Designing a nanobody against PqqA binding protein

This site on the PqqA binding protein of Methylococcus capsulatus poses a mixed chemical problem. Nonpolar helical surface lies beside charged side chains and a strand, so a binder must cover greasy groups while compensating polar ones for the water they lose. All structures and outcomes here come from computer prediction, and real binding may differ.

Target: MSLQPDTLLELSPLLRMQWEEAQQRYVILYPEGMIELNETAAAILELCDGQHNLTSIVDKLERKYDASGIEPDVREMLESALNNGWIREIIAY

Starting nanobody: QLQLVESGGGLVQAGGSLRLSCTASGFPFVMGWFRQGPGKEREFVASIDPITGRTYYADSVKGRFTISRDNAKNTLYLQMNSLKSEDTAVYYCAADRSFRELRSGNADYWGKGTRVTVSS

Predicted complex (target, then binder):
């Protein structure tokens, strides 16, 4: 399934992303466990708040980290998150 | 498929320096170095986040080792200074393409390793 660049994205309501003070890293919490996130994953998923799509996520990250050409990497991470059920697309009614 | 090729290992006297390199074929999302000393379990050494640039170091190497990356060459470096005998190990380049934290040992791609021997 190919991610459309203008489709809004949000973290699955079954999951919660949280800063874990003891481990000094972001985690995703799900009903029966926890996954530790690398910094790039946390930065991307933080923007999956129902207000951003692939295009705006890339724009914000390129500005924040003074980066360029990161769309393929961000796209791949978002597609992986979709396939894992960590994020979902908001379908317009 | 991501492939990792390390180089730069060798024999060096205590107090000396070495620079390790790892060339990646593909698009790694997080890269880092692990090492395995004689009779020990493999341990995390350093990592760098490709987009944010954030670096992490094991406490045992902080201040002595520096990780860096040349995105144009798709190459990861580990500058090792003030080497000690306990730094003797096979050093492995590691990379991952998932969201998981590399510091926890979660890497899907590993190089063959390069041996570093620190003599007293």
């Amino acid at each position: 399934m190919s991610l459309q660049p203008d489709t809004l994205l949000e973290l699955s309501p079954l999951l919660r992303m949280q800063w874990e003070e003891a481990q000094q890293r972001y985690v995703i919490l799900y009903p029966e466990g926890m996954i530790e996130l690398n910094e790039t994953a946390a930065a991307i998923l933080e923007l999956c708040d129902g207000q951003h799509n692939l295009t705006s996520i890339v724009d914000k990250l390129e500005r924040k980290y003074d980066a360029s050409g990161i769309e393929p990497d961000v796209r791949e991470m978002l597609e992986s998150a979709l396939n894992n059920g960590w994020i979902r697309e908001i379908i317009a009614y | 498929q991501l492939q990792l090729v390390e180089s730069g290992g060798g024999l060096v006297q205590a107090g000396g320096s070495l620079r390790l390199s790892c060339t990646a074929s593909g698009f790694p999302f997080v890269m880092g170095w692990f090492r395995q000393g004689p009779g020990k379990e493999r341990e995390f050494v350093a990592s760098i986040d490709p987009i944010t640039g954030r670096t992490y170091y094991a406490d045992s190497v902080k201040g002595r080792f520096t990780i860096s990356r040349d995105n144009a060459k798709n190459t990861l470096y580990l500058q090792m200074n003030s080497l000690k005998s306990e730094d003797t190990a096979v050093y492995y380049c590691a990379a991952d393409r998932s969201f998981r934290e590399l510091r926890s040992g979660n890497a899907d791609y590993w190089g063959k390793g390069t041996r570093v021997t620190v003599s007293s």

Residues are numbered sequentially along each chain, not by an antibody scheme. Every mutation is in the binder, and each candidate is built from and compared with the template, the best design so far.

1. What does Glu101Pro do? It is predicted to be harmless, and the template stays. Proline lacks an amide hydrogen, so the backbone hydrogen bond to target Glu36 disappears. Its ring still lies against target Arg25 and Glu36 and also reaches Leu37, which may compensate.

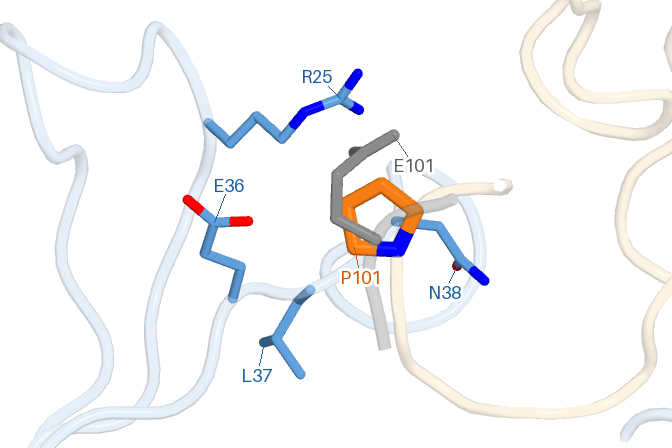
Glu101Pro, with the old side chain gray, the new one orange, and target Arg25, Glu36, Leu37 and Asn38 blue. These views use one predicted model apiece and draw its polar contacts as dashes; only those that persist from model to model count as bonds in the text.

2. What if Pro28Ala, Arg100Leu and Arg103Ser accompany Glu101Pro? The prediction is again harmless, and none is kept. Binder position 100 bonds to target Asn38 through its backbone, which leucine can also do. Binder Ser103 removes a positive charge near target Arg25, but binder Tyr56 loses its hold on target Glu39. Position 28 makes no lasting contact either way.

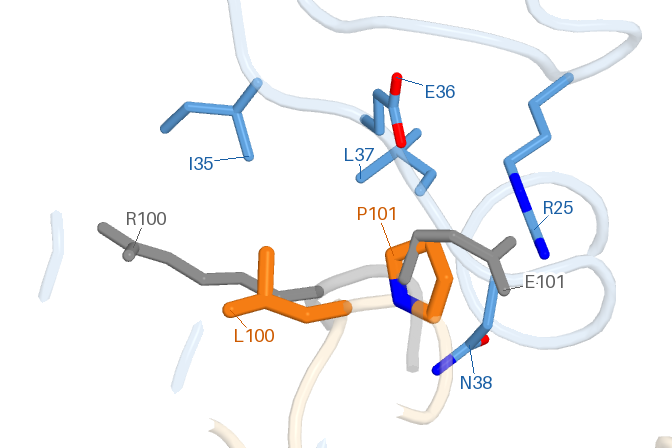
Glu101Pro and Arg100Leu beside target Arg25 and Ile35 through Asn38.

3. How do Asp49Ser, Phe99Trp and Glu101Arg fare? Together they are predicted to be harmful and are dropped. In the template, Asp49 hydrogen-bonds to target Thr40, Phe99 nestles among target Ala41, Leu45, Met77, Ala81 and Trp86, and Glu101 pairs with the backbone of target Glu36. The candidate cannot be placed reliably, so its contacts are unknown.

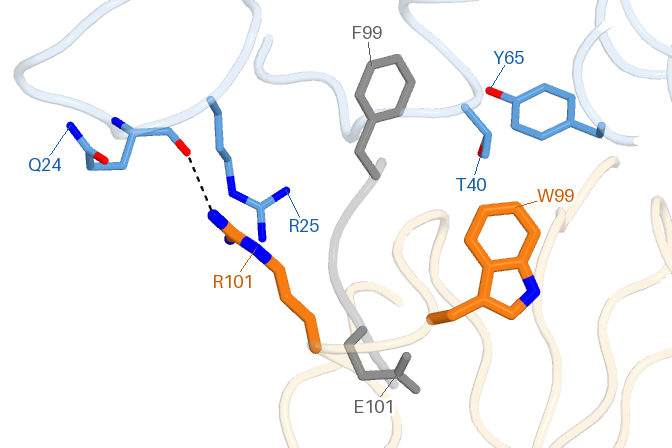
Phe99Trp and Glu101Arg, with the template overlaid on the new pose, and target Gln24, Arg25, Thr40 and Tyr65.

4. What about Asp49Ser and Phe99Trp with Ile51Phe and Leu102Met? This set is also expected to be harmful, leaving the template unchanged. Binder Ile51 originally touches target Thr40, while binder Leu102 has no steady partner. Larger rings might crowd the interface, but the new pose is too uncertain to tell.

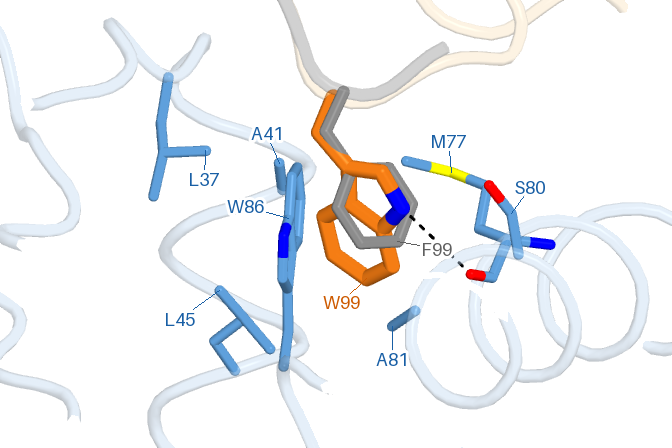
Phe99Trp with target Ala41, Leu45, Met77, Ala81 and Trp86.

5. What happens with Asp49Ser, Phe99Val and Arg103Glu? The predicted effect is harmful, and they are discarded. Glutamate would relieve the like-charge pairing with target Arg25, but valine may underfill the nonpolar pocket, and no dependable pose emerges. Candidates 3 to 5 all alter both binder Asp49 and Phe99, so neither position can be blamed alone.

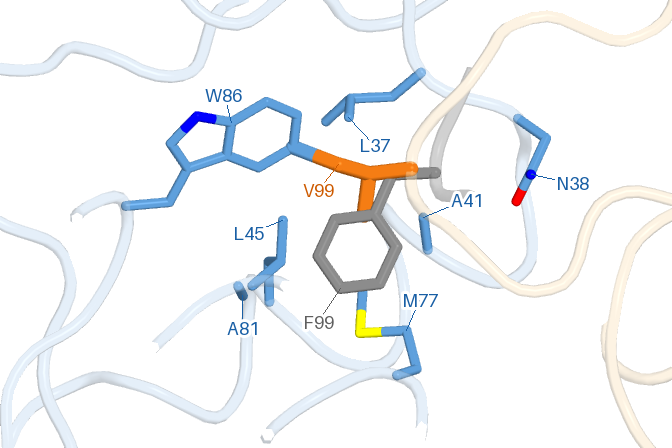
Phe99Val with target Asn38, Ala41, Leu45, Met77 and Trp86.

6. How does Phe99Met do with Arg100Leu and Glu101Pro? The trio is predicted to be helpful and makes the new template. Binder Met99 keeps the backbone bonds to target Asn38 and sits in the same pocket, trading target Leu45 for Ser80. Binder Leu100 and Pro101 behave as before. Binder Arg103 gains a salt bridge to target Glu36, while binder Ser104 loses its hydrogen bonds. Flexible methionine may fit better than a rigid ring, though it is not tested alone.

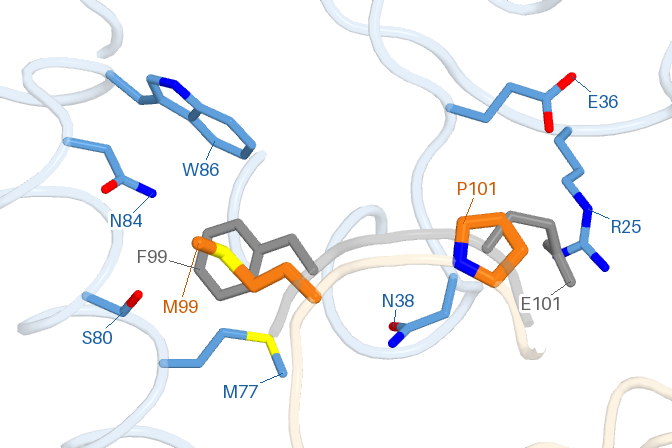
Phe99Met and Glu101Pro with target Arg25, Glu36, Asn38, Met77, Ser80 and Trp86.

7. What follows from Arg97Lys? It is predicted to be harmful, so arginine stays. The salt bridge to target Glu76 dwindles to a glancing contact. Charge alone seems insufficient, and arginine's longer reach and broad guanidinium group probably matter.

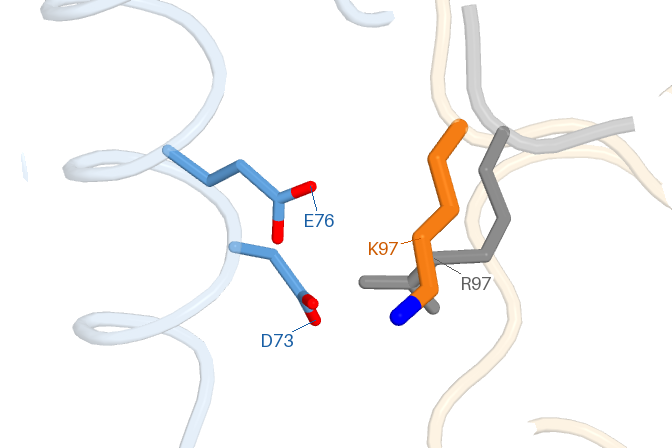
Arg97Lys with target Asp73 and Glu76.

8. What do Pro50Val, Ile51Leu, Arg54Gly and Ser98Asn bring? A helpful effect is predicted, and all enter the template. Binder Leu51 still meets target Thr40 but exchanges Ile70 for Leu61 and Tyr65, possibly a snugger nonpolar fit. Binder Gly54 gives up most contact with target Glu39, binder Asn98 preserves a backbone bond to target Asn38, and position 50 still has no stable partner. No single mutation can take the credit.

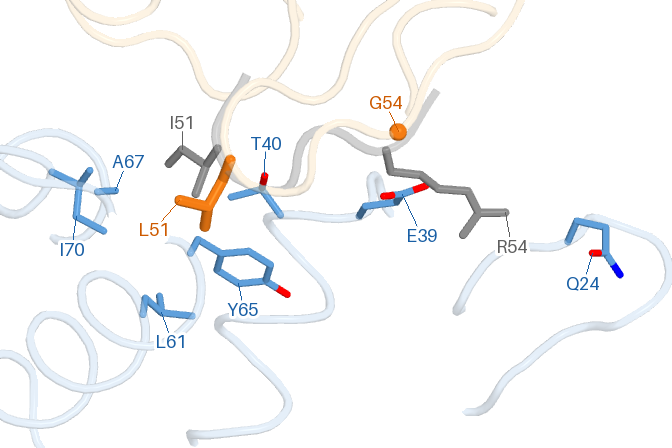
Ile51Leu and Arg54Gly with target Glu39, Thr40, Leu61, Tyr65 and Ile70.

9. Where do Phe27Leu, Phe29Gln and Asp96Gln lead? They are predicted to be harmless and are not adopted. Binder Phe27 rests on target Ile70 and Asp73, and binder Phe29 on target Thr40, Asp73 and Met77, whereas their replacements only graze the surface. Position 96 has no steady contact before or after. The rings may contribute less than their packing suggests.

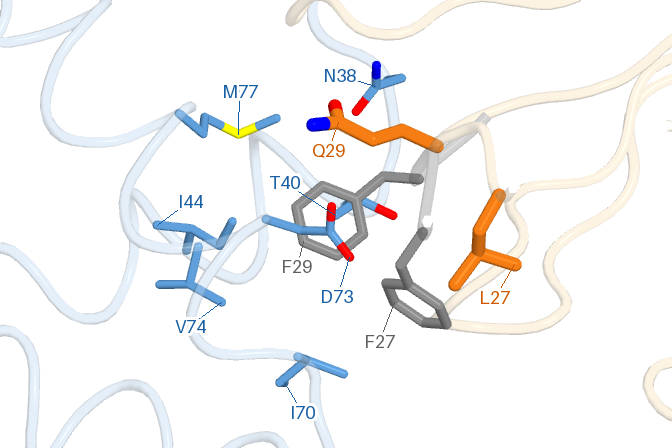
Phe29Gln and Phe27Leu with target Asn38, Thr40, Ile70, Asp73 and Met77.

10. What if Asp96Gln comes with Arg103Ser and Ser104Glu? This combination is expected to be helpful and is carried forward. Binder Gln96 brushes target Asn38, and position 104 remains without a regular partner. Removing binder Arg103 sacrifices the salt bridge to target Glu36 but takes a positive charge away from target Arg25. Better charge balance is plausible, although the contacts do not settle it.

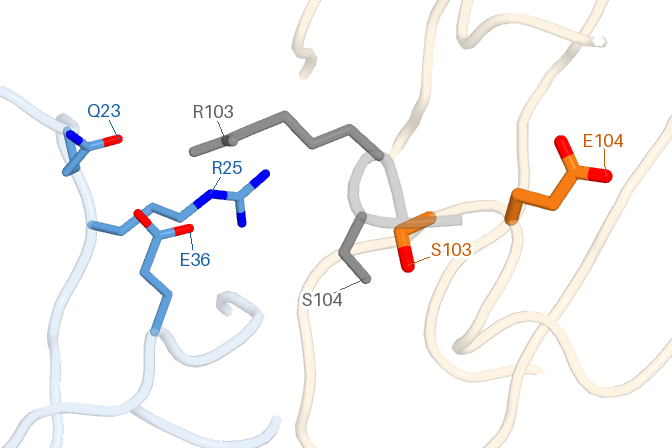
Arg103Ser and Ser104Glu with target Gln23, Arg25 and Glu36.

11. What does Phe27His do alone? It is predicted to be helpful and joins the template. Phenylalanine lies against target Ile70 and Asp73, while histidine only skims Asp73. Less contact does not explain a gain, though a more polar ring may suit this acidic neighborhood.

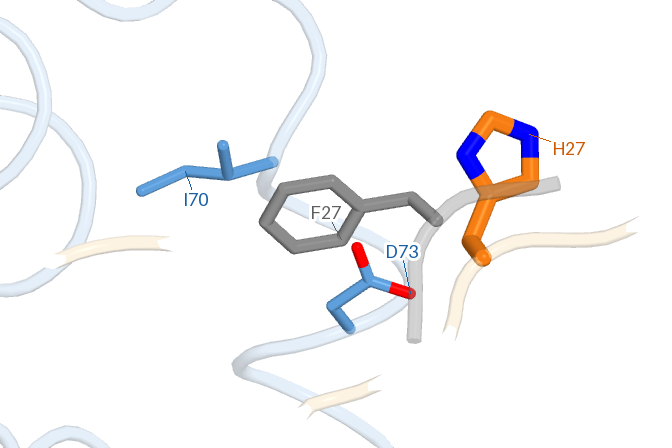
Phe27His with target Ile70 and Asp73.

12. How do Leu51Ile, Gln96Asn and Leu100Arg compare? They come out as harmless in the prediction, and the template stands. Binder Ile51 retains target Thr40 and Ile70 but loses Tyr65, while binder Asn96 still just reaches target Asn38. Binder Arg100 keeps its backbone bond and adds contact with target Ile35. Small gains and losses may cancel.

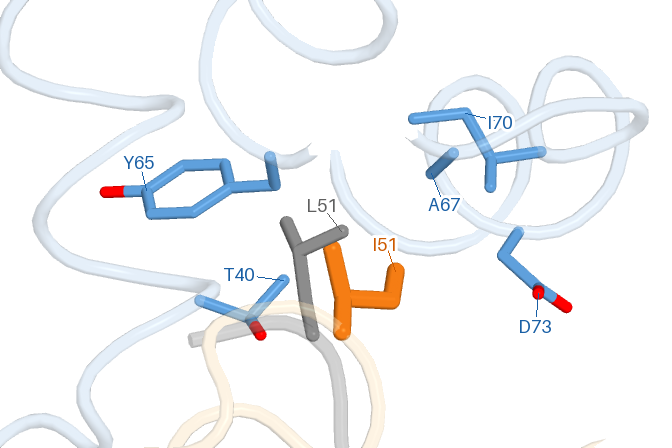
Leu51Ile with target Thr40, Tyr65 and Ile70.

13. What is the effect of Phe29Arg? It is predicted to be harmful, so phenylalanine remains. Arginine preserves contact with target Asp73 and Met77 and adds salt bridges to Asp73 and Glu76, so the contacts alone would suggest a gain. Stripping water from its charge may be costly, especially where binder Arg97 already serves the acidic patch.

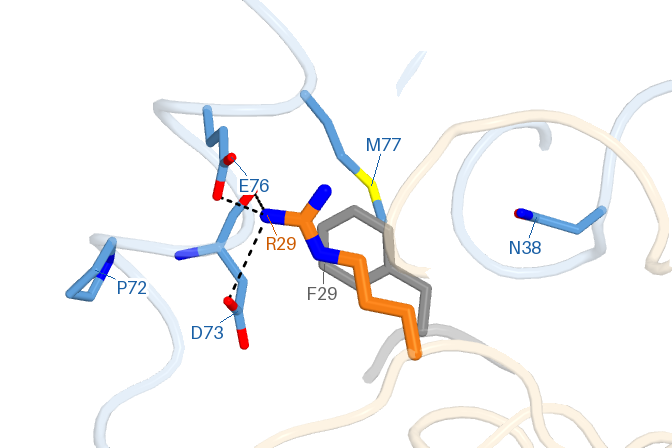
Phe29Arg with target Asp73, Glu76 and Met77.

14. What comes of His27Phe, Gly54Arg, Met99Phe and Leu100Arg? These reversions are predicted to be very harmful and are rejected. Binder Phe27 regains its packing, binder Arg54 forms a salt bridge to target Glu39, and positions 99 and 100 keep their partners. However, binder Thr52 loses its hydrogen bond to target Glu39, and binder Tyr56 no longer rests against that residue. These losses may contribute but hardly explain so large a drop.

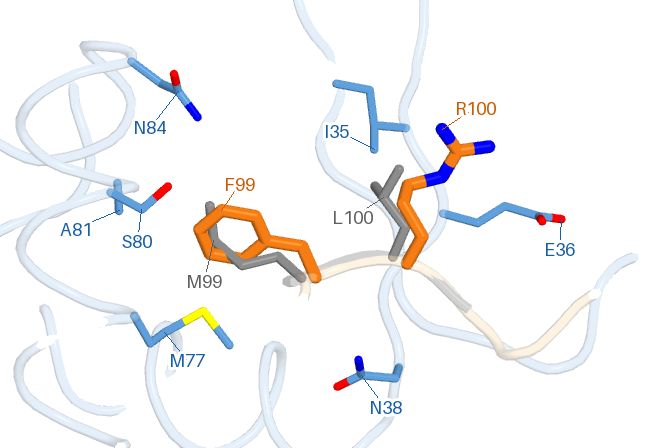
Met99Phe and Leu100Arg with target Ile35, Asn38, Met77, Ser80 and Ala81.

15. And His27Phe and Met99Phe with Gly54Ser? The expected effect is harmful, though less severe than in candidate 14, and the template is retained. Binder Ser54 leans on target Glu39, both phenylalanines sit as in that candidate, and binder Thr52 and Tyr56 again lose contacts. The result fits a preference for histidine at 27 and methionine at 99 without separating their effects from position 54.

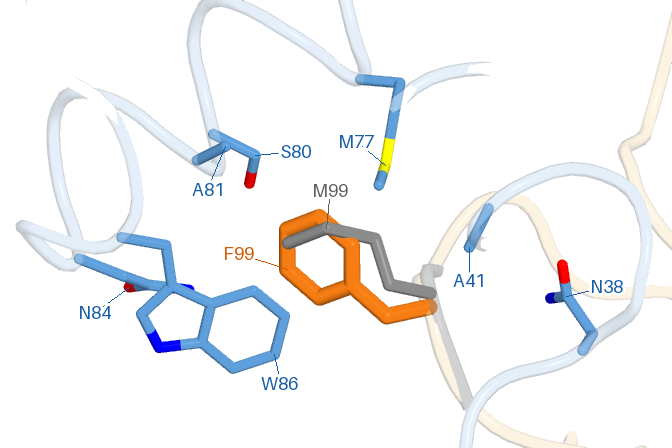
Met99Phe with target Ala41, Met77, Ser80, Ala81 and Trp86.

Candidate 11 is the best design overall and is predicted to be far better than the start. It carries Phe27His, Pro50Val, Ile51Leu, Arg54Gly, Asp96Gln, Ser98Asn, Phe99Met, Arg100Leu, Glu101Pro, Arg103Ser and Ser104Glu.

Final nanobody: QLQLVESGGGLVQAGGSLRLSCTASGHPFVMGWFRQGPGKEREFVASIDVLTGGTYYADSVKGRFTISRDNAKNTLYLQMNSLKSEDTAVYYCAAQRNMLPLSEGNADYWGKGTRVTVSS

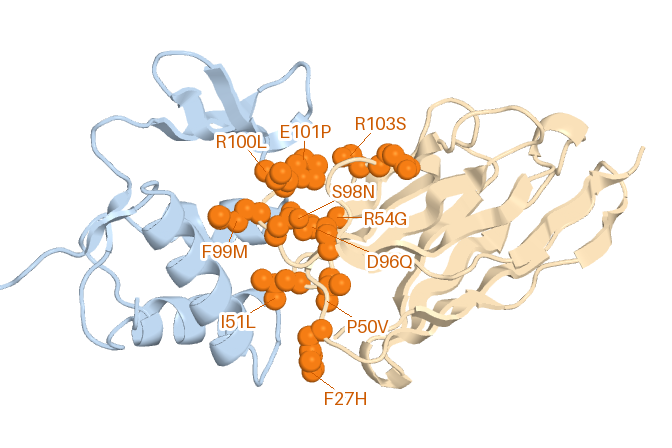
The whole final complex, with the target pale blue, the binder pale orange and side chains that differ from the start as orange spheres.

The predictions favor a binder whose backbone at 98 to 100 hydrogen-bonds to target Asn38, with methionine at 99 in the pocket lined by target Ala41, Met77, Ser80, Ala81 and Trp86. Binder position 100 accepts leucine or arginine, and 101 accepts proline or glutamate. Around target Glu39 and Thr40, the favored design keeps binder Asp49, Thr52 and Tyr56 as hydrogen-bonding partners, with an aliphatic side chain at 51 and glycine at 54. Facing target Asp73, Glu76 and Met77, the predictions prefer arginine at binder position 97, histidine at 27 and an uncharged residue at 29.

They disfavor lysine at 97, arginine at 29, serine at 49 combined with tryptophan or valine at 99, and restoring phenylalanine at 27 and 99 while enlarging residue 54. Extra contacts, even salt bridges, do not by themselves mean stronger predicted binding.